# Reviewing a nanobody against an Actinomycetes FeS cluster biogenesis protein

The site on this target, an FeS cluster biogenesis domain-containing protein from Actinomycetes, poses a mixed chemical problem. Its strands and a neighboring helix present leucines and phenylalanines among glutamines, serines and acidic residues. A binder has to cover nonpolar surface while leaving the polar groups, including the strand backbone, with hydrogen-bond partners or access to water.

Target sequence: MLAMTDAAAEAISALTSQDGQQAAGLRFAVREENESGAQLALSIAPAPEDGDQVLGTDSGARVFLEPQAATFLDDKVLDVQQDEQGQLNFAVMQQEG

Starting nanobody: QVQLVESGGGLVQAGDSLRLSCAASGLTLNDYVNGWFRQAPGREREFVASIDPGSGKTYGTDSVKGRFAISRDNAKNTMYLQMNSLKPEDTAVYYCAAGEDYEGFVLWDYWGQGTQVTVSS

Folding the sequences together gives this model.
Amino acid sequence: MLAMTDAAAEAISALTSQDGQQAAGLRFAVREENESGAQLALSIAPAPEDGDQVLGTDSGARVFLEPQAATFLDDKVLDVQQDEQGQLNFAVMQQEG
Amino acid sequence: QVQLVESGGGLVQAGDSLRLSCAASGLTLNDYVNGWFRQAPGREREFVASIDPGSGKTYGTDSVKGRFAISRDNAKNTMYLQMNSLKPEDTAVYYCAAGEDYEGFVLWDYWGQGTQVTVSS
Repeated sequence: MLAMTDAAAEAISALTSQDGQQAAGLRFAVREENESGAQLALSIAPAPEDGDQVLGTDSGARVFLEPQAATFLDDKVLDVQQDEQGQLNFAVMQQEG
Repeated sequence: QVQLVESGGGLVQAGDSLRLSCAASGLTLNDYVNGWFRQAPGREREFVASIDPGSGKTYGTDSVKGRFAISRDNAKNTMYLQMNSLKPEDTAVYYCAAGEDYEGFVLWDYWGQGTQVTVSS
């Protein structure tokens, strides 16, 4: 199951609250698969699609994973840093064993 | 298979320069945001610099502005980090990365294994 740092959860909550919808979340899907792996596609979605894995915290962060993305992300952690220009830099990294 | 391979790290003295290289295979760097991150012992990985796909507009964290410059050579499918006026505080493992730009954020999908830079006083 995809893990999220506290920083990532806070950033996602901020991104998804811009729409004013309580159910909005950051949705991960697979755009393409190739010999090198899966290319992810991200969007702000108002609700999960049928079959999505739904992750969230009590703080209001919501993440929706398309089934194929959920499989790819099962051993990953999502982190974020904000740079001095306000740009959010999300990183998908291998979970430490 | 995508690979990002850093090189050019090493031990230098304060005030010296180094150029890091990151050769990519399995993807075209110009289609992605390219970037450099660093992680010092006991600290979180931090953003250093990035270069946009296509346009080549660059960004850098304030602590390295004027000293570090990111660039890309599309013919060689390689990105670089030119590091000038190095300080002991720049000591870290430097990682290159490639990611997708979205409105308001970047998702960094691909990472190198890292190259050590050590700056002695």

All structures and binding effects described here are predicted, not measured. Residues are numbered sequentially along each chain, not by an antibody scheme, and every replacement is in the binder.

At the start, CDR3 runs alongside a target strand, with the backbones of binder V106 and W108 hydrogen-bonded to target L88, F90 and V92. Binder Y102, F105 and L107 gather around target L42, while the framework meets target Q81, D83 and E84. Each design is made from and compared with the reference, the best design so far, which is initially this nanobody.

## Design 1: G26A and G104S

G26A with G104S is predicted to be tolerated, with no clear gain, so the reference stays. Binder position 26, in CDR1, has no lasting target contact in either form. In CDR3, S104 grazes target Q87 and L88 as glycine does, adding only a faint touch on target L15.

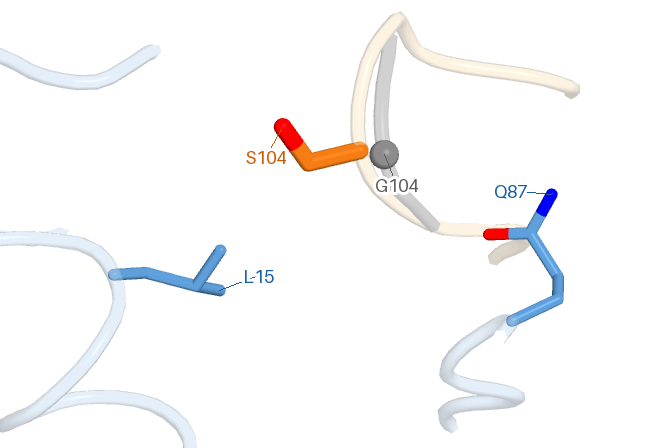
G104S beside target L15 and Q87, with the old side chain in gray, the new in orange and target residues in blue. Dashes in these pictures mark polar contacts in a single prediction; a bond that most other predictions lack is treated as absent in the text.

## Design 2: Y32F, Y102L and V106I

Together, Y32F, Y102L and V106I are expected to hurt. The design has no reliable pose, so its contacts are unknown. In the reference, binder Y32 skims target Q39, binder V106 rests on target Q87, and binder Y102 hydrogen-bonds to the backbone of target L40 and L42. Leucine's side chain cannot make those bonds, which is one possible cause.

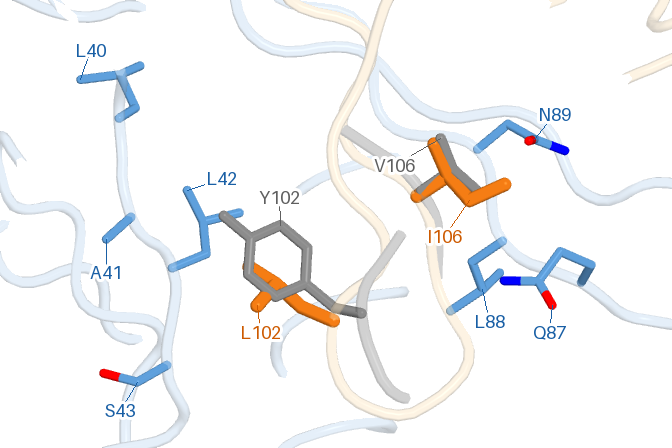
V106I and Y102L with target L40 to S43 and Q87 to N89.

## Design 3: G26L, W108M and D109N

The combination of G26L, W108M and D109N is predicted to be damaging, and no dependable complex emerges. Of the replaced residues, only W108 is firmly engaged in the reference, lying against target N89 and hydrogen-bonding to it. Methionine lacks both the broad ring and its NH donor, making it a plausible but unproven cause.

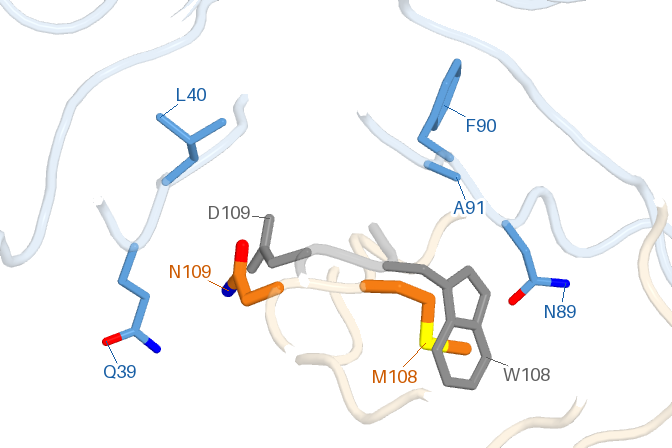
W108M and D109N near target Q39, L40 and N89 to A91.

## Design 4: E100Y, Y102F and F105A

E100Y, Y102F and F105A are expected to hurt as a set, and the pose is uncertain. They remove the glutamate that bonds to target Q39, the hydroxyl that reaches the target backbone, and the ring that covers target L15, L42, L88 and F90. Any of these losses could matter.

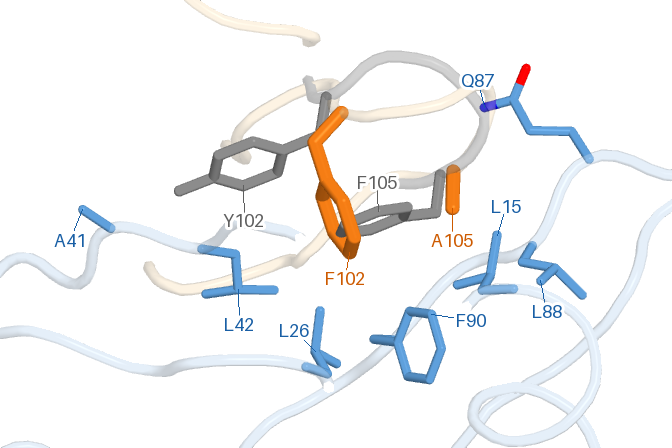
Y102F and F105A among target L15, L42, L88 and F90.

## Design 5: G26L and Y32L

The CDR1 replacements G26L and Y32L are predicted to be tolerated, but are not carried forward. Binder L26 gains contact with target S36, while binder L32 stays as marginal to target Q39 as the tyrosine. This suggests that G26L is not the main problem in design 3.

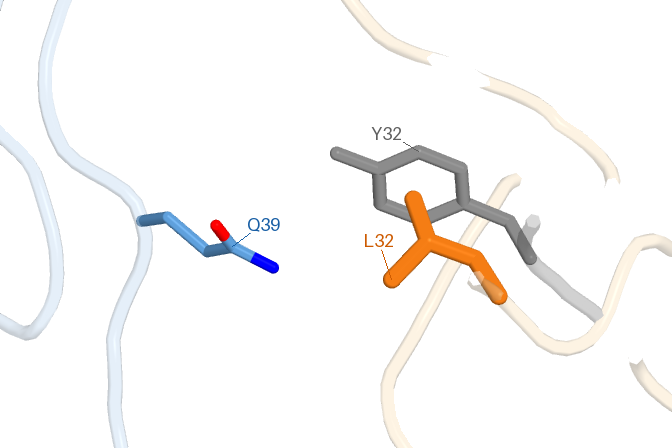
Y32L beside target Q39.

## Design 6: F105V and V106I

Pairing F105V with V106I is predicted to be damaging and leaves the binder without a trustworthy placement. Valine is nonpolar, but probably too short to span target L15, L42, L88 and F90 as binder F105 does. V106I also appears in design 2, so its contribution cannot be excluded.

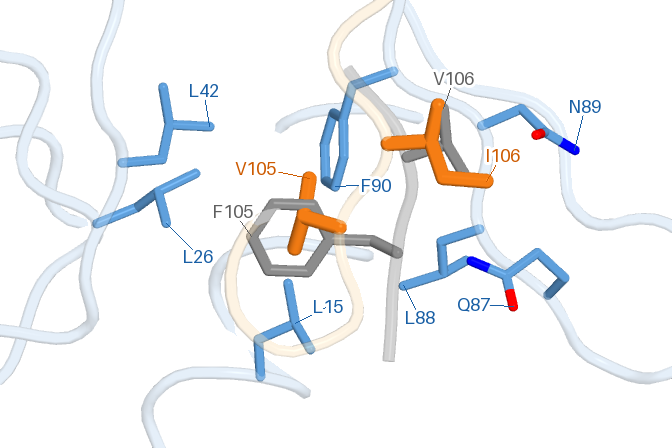
F105V and V106I laid onto the reference pose, near target L15, L42, L88 and F90.

## Design 7: G104N and W108F

G104N with W108F is expected to hurt, again with no reliable pose. Phenylalanine keeps an aromatic ring but has no side-chain donor for target N89. Asparagine also adds bulk where binder G104 passes target Q87 and L88, so the cause remains open.

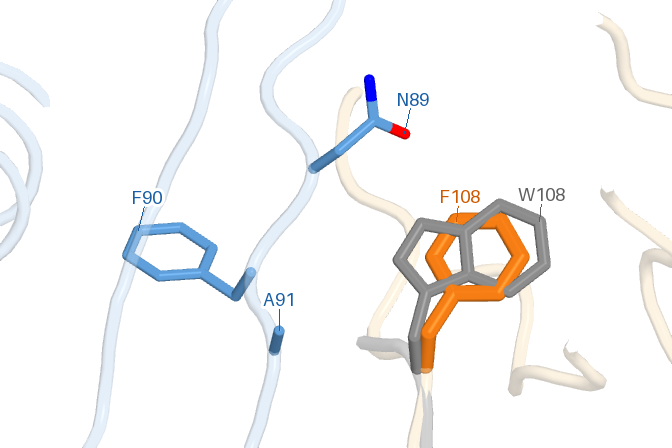
W108F laid onto the reference pose beside target N89, F90 and A91.

## Design 8: E100L, G104R and V106R

E100L, G104R and V106R are together predicted to be advantageous, and this design becomes the reference. Binder R104 reaches target L15, while binder R106 keeps the backbone pairing and leans on target N89 instead of Q87. Binder L100 gives up the hydrogen bond to target Q39, which binder Y32 takes over. Binder F105 adds contact with target L26, although framework F47 loses its bond to target Q81.

Arginine's long aliphatic stem can cover nonpolar surface, and a more positive loop may suit this acidic target. No single replacement can be credited.

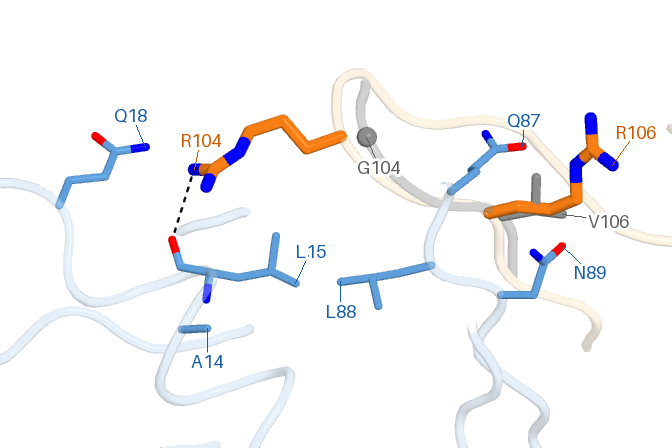
V106R and G104R with target L15, Q18 and Q87 to N89.

## Design 9: G26A, Y102D and R104G

Combining G26A, Y102D and R104G is expected to hurt. Binder position 26 keeps its backbone bond to target S36, and binder D102 forms a salt bridge with target R31 while still bonding to the backbone of target L42. However, the ring against target L42 and the arginine against target L15 are gone. The new charge pair apparently does not repay that lost coverage.

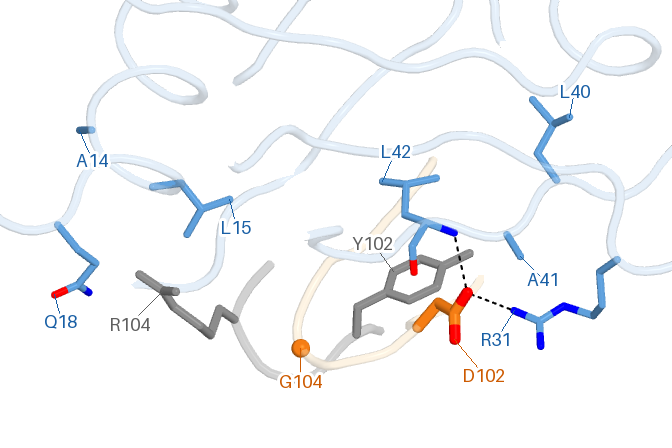
Y102D and R104G near target L15, R31, A41 and L42.

## Design 10: G26N, R104L and R106L

G26N, R104L and R106L are predicted to be damaging in combination. The backbone bonds at binder positions 26 and 106 survive, and binder L106 lies against target Q87 and N89. Binder L104, though, does not reach target L15. Losing that contact, or the arginines' positive charge, may account for the result.

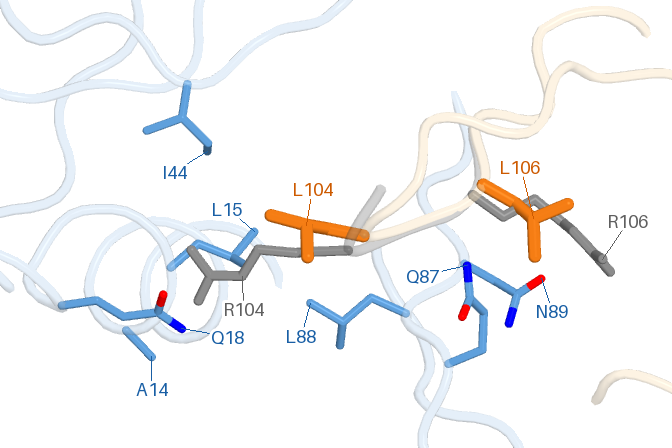
R106L and R104L with target L15, I44 and Q87 to N89.

## Design 11: Y102K and F105L

Y102K with F105L is expected to hurt. Binder K102 only brushes target L42 and S43, without tyrosine's hydrogen bond. Binder L105 keeps target L15 and L88 and adds I44, but leaves target L26, L42 and F90. Binder R104 also slips off target L15. The aromatic rings seem to fill this surface better than either substitute.

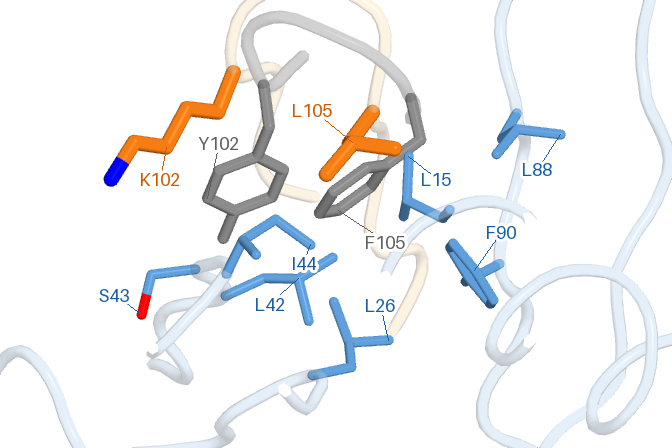
F105L and Y102K among target L15, L26, L42, I44 and F90.

## Design 12: G26P and D109L

G26P with D109L is predicted to be strongly advantageous, and both pass into the new reference. Where binder D109 hardly meets target L40 and V92, leucine settles against both. Binder P26 trades a backbone bond to target S36 for close contact with target E35 and S36. Binder L107 gains target F28, while binder R104 and R106 lose their packing against target L15 and N89, respectively.

Replacing a carboxylate beside nonpolar residues plausibly lowers the cost of excluding water, and proline may stiffen CDR1. Their shares of the gain are not separated.

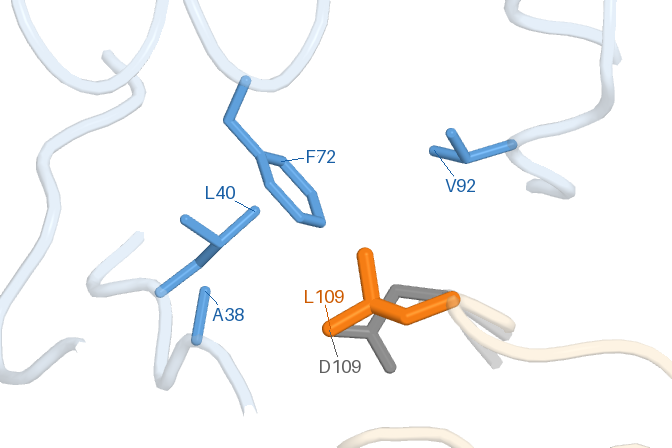
D109L beside target A38, L40, F72 and V92.

## Design 13: R106H and L107W

R106H and L107W are expected to help, and this design takes over as the reference. Binder H106 preserves the backbone pairing. Binder W107 retains target L42 and F90 but exchanges target F28 and V92 for L15 and L26.

The pose shifts, bringing binder L100 onto target L42 and framework E44 and F47 to target Q81 and D83. Binder F105 leaves target L15, and binder Y102 and R104 lose hydrogen bonds to target L40 and Q18, respectively. The benefit may therefore reflect a reseated loop as much as a larger ring.

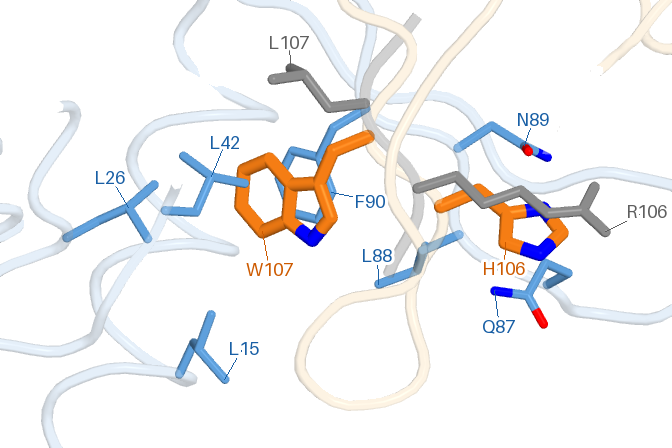
L107W and R106H with target L15, L26, L42, L88 and F90.

## Design 14: L100E and W107L

The reversions L100E and W107L are predicted to be damaging. The pose moves again, and binder L107 touches target L42 and V92 without tryptophan's reach to target L15, L26 and F90. Binder E100 leaves target L42 for Q39 and L40, while binder Y102 loses target S43 and I44. The hydrogen bonds gained appear insufficient to offset these losses.

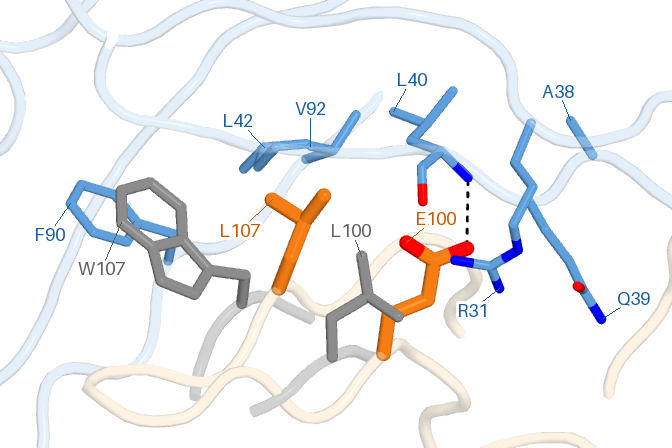
W107L and L100E near target Q39, L40, L42, F90 and V92.

## Design 15: L100G and Y102M

L100G with Y102M is expected to hurt badly. Glycine leaves nothing at binder position 100 to cover target L42. Methionine still lies along target S43 and I44, but lacks the hydroxyl that bonds to the latter's backbone. The pose shifts and binder W107 loses target L15, suggesting that the replaced residues help to position the loop.

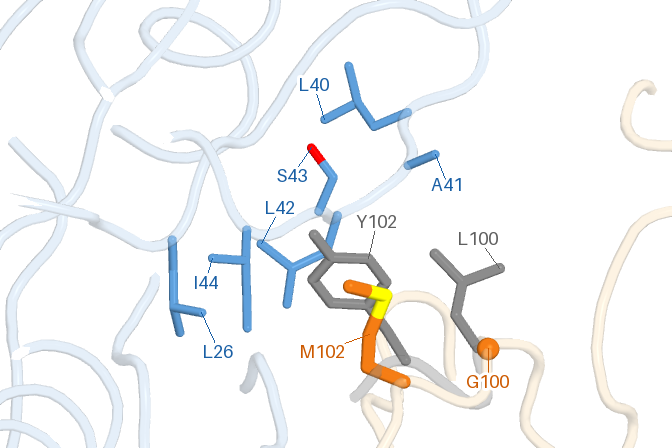
Y102M and L100G with target L26 and L40 to I44.

## Design 16: L27S, L100I and Y110H

As a group, L27S, L100I and Y110H are predicted to be damaging. Binder I100 maintains contact with target L42, and binder position 27 stays peripheral. The clearest loss is at binder Y110, whose hydrogen bonds to target Q39 and the backbone of L40 give way to a glancing histidine contact with target F72. Histidine may be too short to serve here.

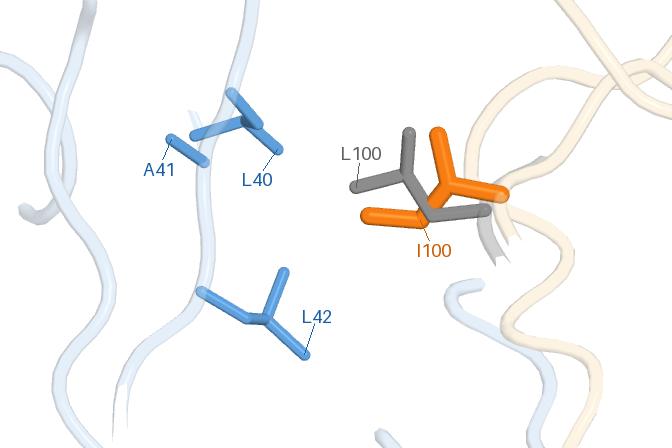
L100I beside target L40, A41 and L42.

## Design 17: P26E, R104Q and W107F

P26E, R104Q and W107F are together predicted to be severely damaging. Binder F107 remains well surrounded by target F28, L42, L78, F90 and V92, but leaves target L15 and L26. Binder Q104 and F105 pick up target L15, binder E26 only skims target S36, and binder Y102 loses its bond to target I44. These contacts do not readily explain so large a penalty; the more negative charge may contribute.

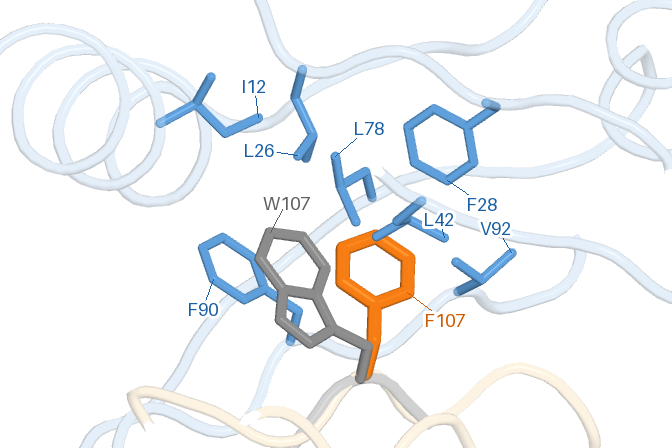
W107F among target L26, F28, L42, L78, F90 and V92.

## Design 18: L100E and H106V

L100E with H106V is expected to hurt greatly. Binder E100 swaps contact with target L42 for a salt bridge to target R31. Binder V106 pairs with the backbone of target F90 but no longer L88, and binder Y110 loses its bond to target Q39. Valine supports the full pairing in the starting nanobody, so this loss probably depends on the surrounding loop.

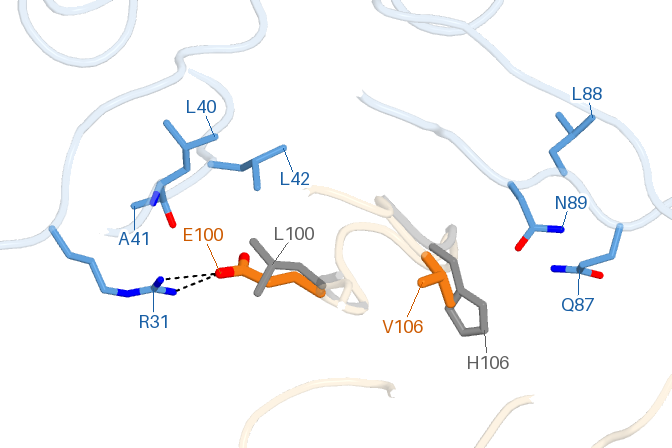
H106V and L100E with target R31, L42 and Q87 to N89.

## Design 19: L27Q and W108M

The pair L27Q and W108M is predicted to be highly damaging, with no credible pose. In the reference, binder L27 scarcely reaches the target, whereas binder W108 engages target N89 and pairs with the backbone of F90 and V92. Losing tryptophan is the likelier cause, consistent with designs 3 and 7, though it is never replaced alone.

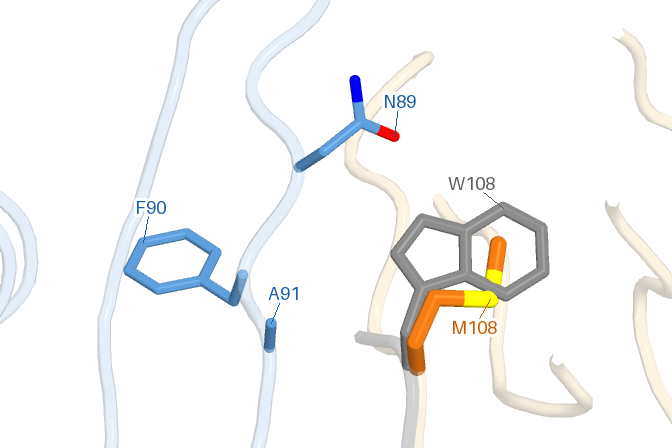
W108M laid onto the reference pose beside target N89, F90 and A91.

## The resulting nanobody

Design 13 is the best overall, with a confidently modelled interface and a large predicted advantage over the start. It carries G26P, E100L, G104R, V106H, L107W and D109L.

Final sequence: QVQLVESGGGLVQAGDSLRLSCAASPLTLNDYVNGWFRQAPGREREFVASIDPGSGKTYGTDSVKGRFAISRDNAKNTMYLQMNSLKPEDTAVYYCAAGLDYERFHWWLYWGQGTQVTVSS

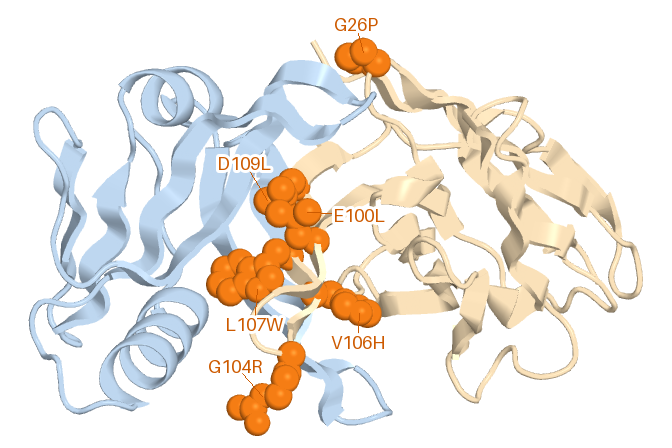
The whole final complex, with the target in pale blue, the binder in pale orange and side chains that differ from the start as orange spheres.

## What this target wants from a binder

The predictions favor a CDR3 that pairs its backbone with target L88, F90 and V92 through binder positions 106 and 108. Position 106 supports that pairing with several side chains, whereas every design lacking W108 loses a reliable pose.

Around this pairing, they favor substantial nonpolar side chains: binder F105 against target L88 and F90, binder W107 against target L15, L26, L42 and F90, and leucines at binder positions 100 and 109 against target L42 and L40. Tyrosines at binder positions 102 and 110 supply hydrogen bonds to the target backbone. Binder P26 and R104 belong to favorable combinations, although their individual roles are less clear.

The predictions disfavor shrinking the aromatic residues of CDR3 and placing acids at binder positions 100, 102 or 109, even where a salt bridge to target R31 forms. Because every design changes several residues, these preferences are inferences from combinations.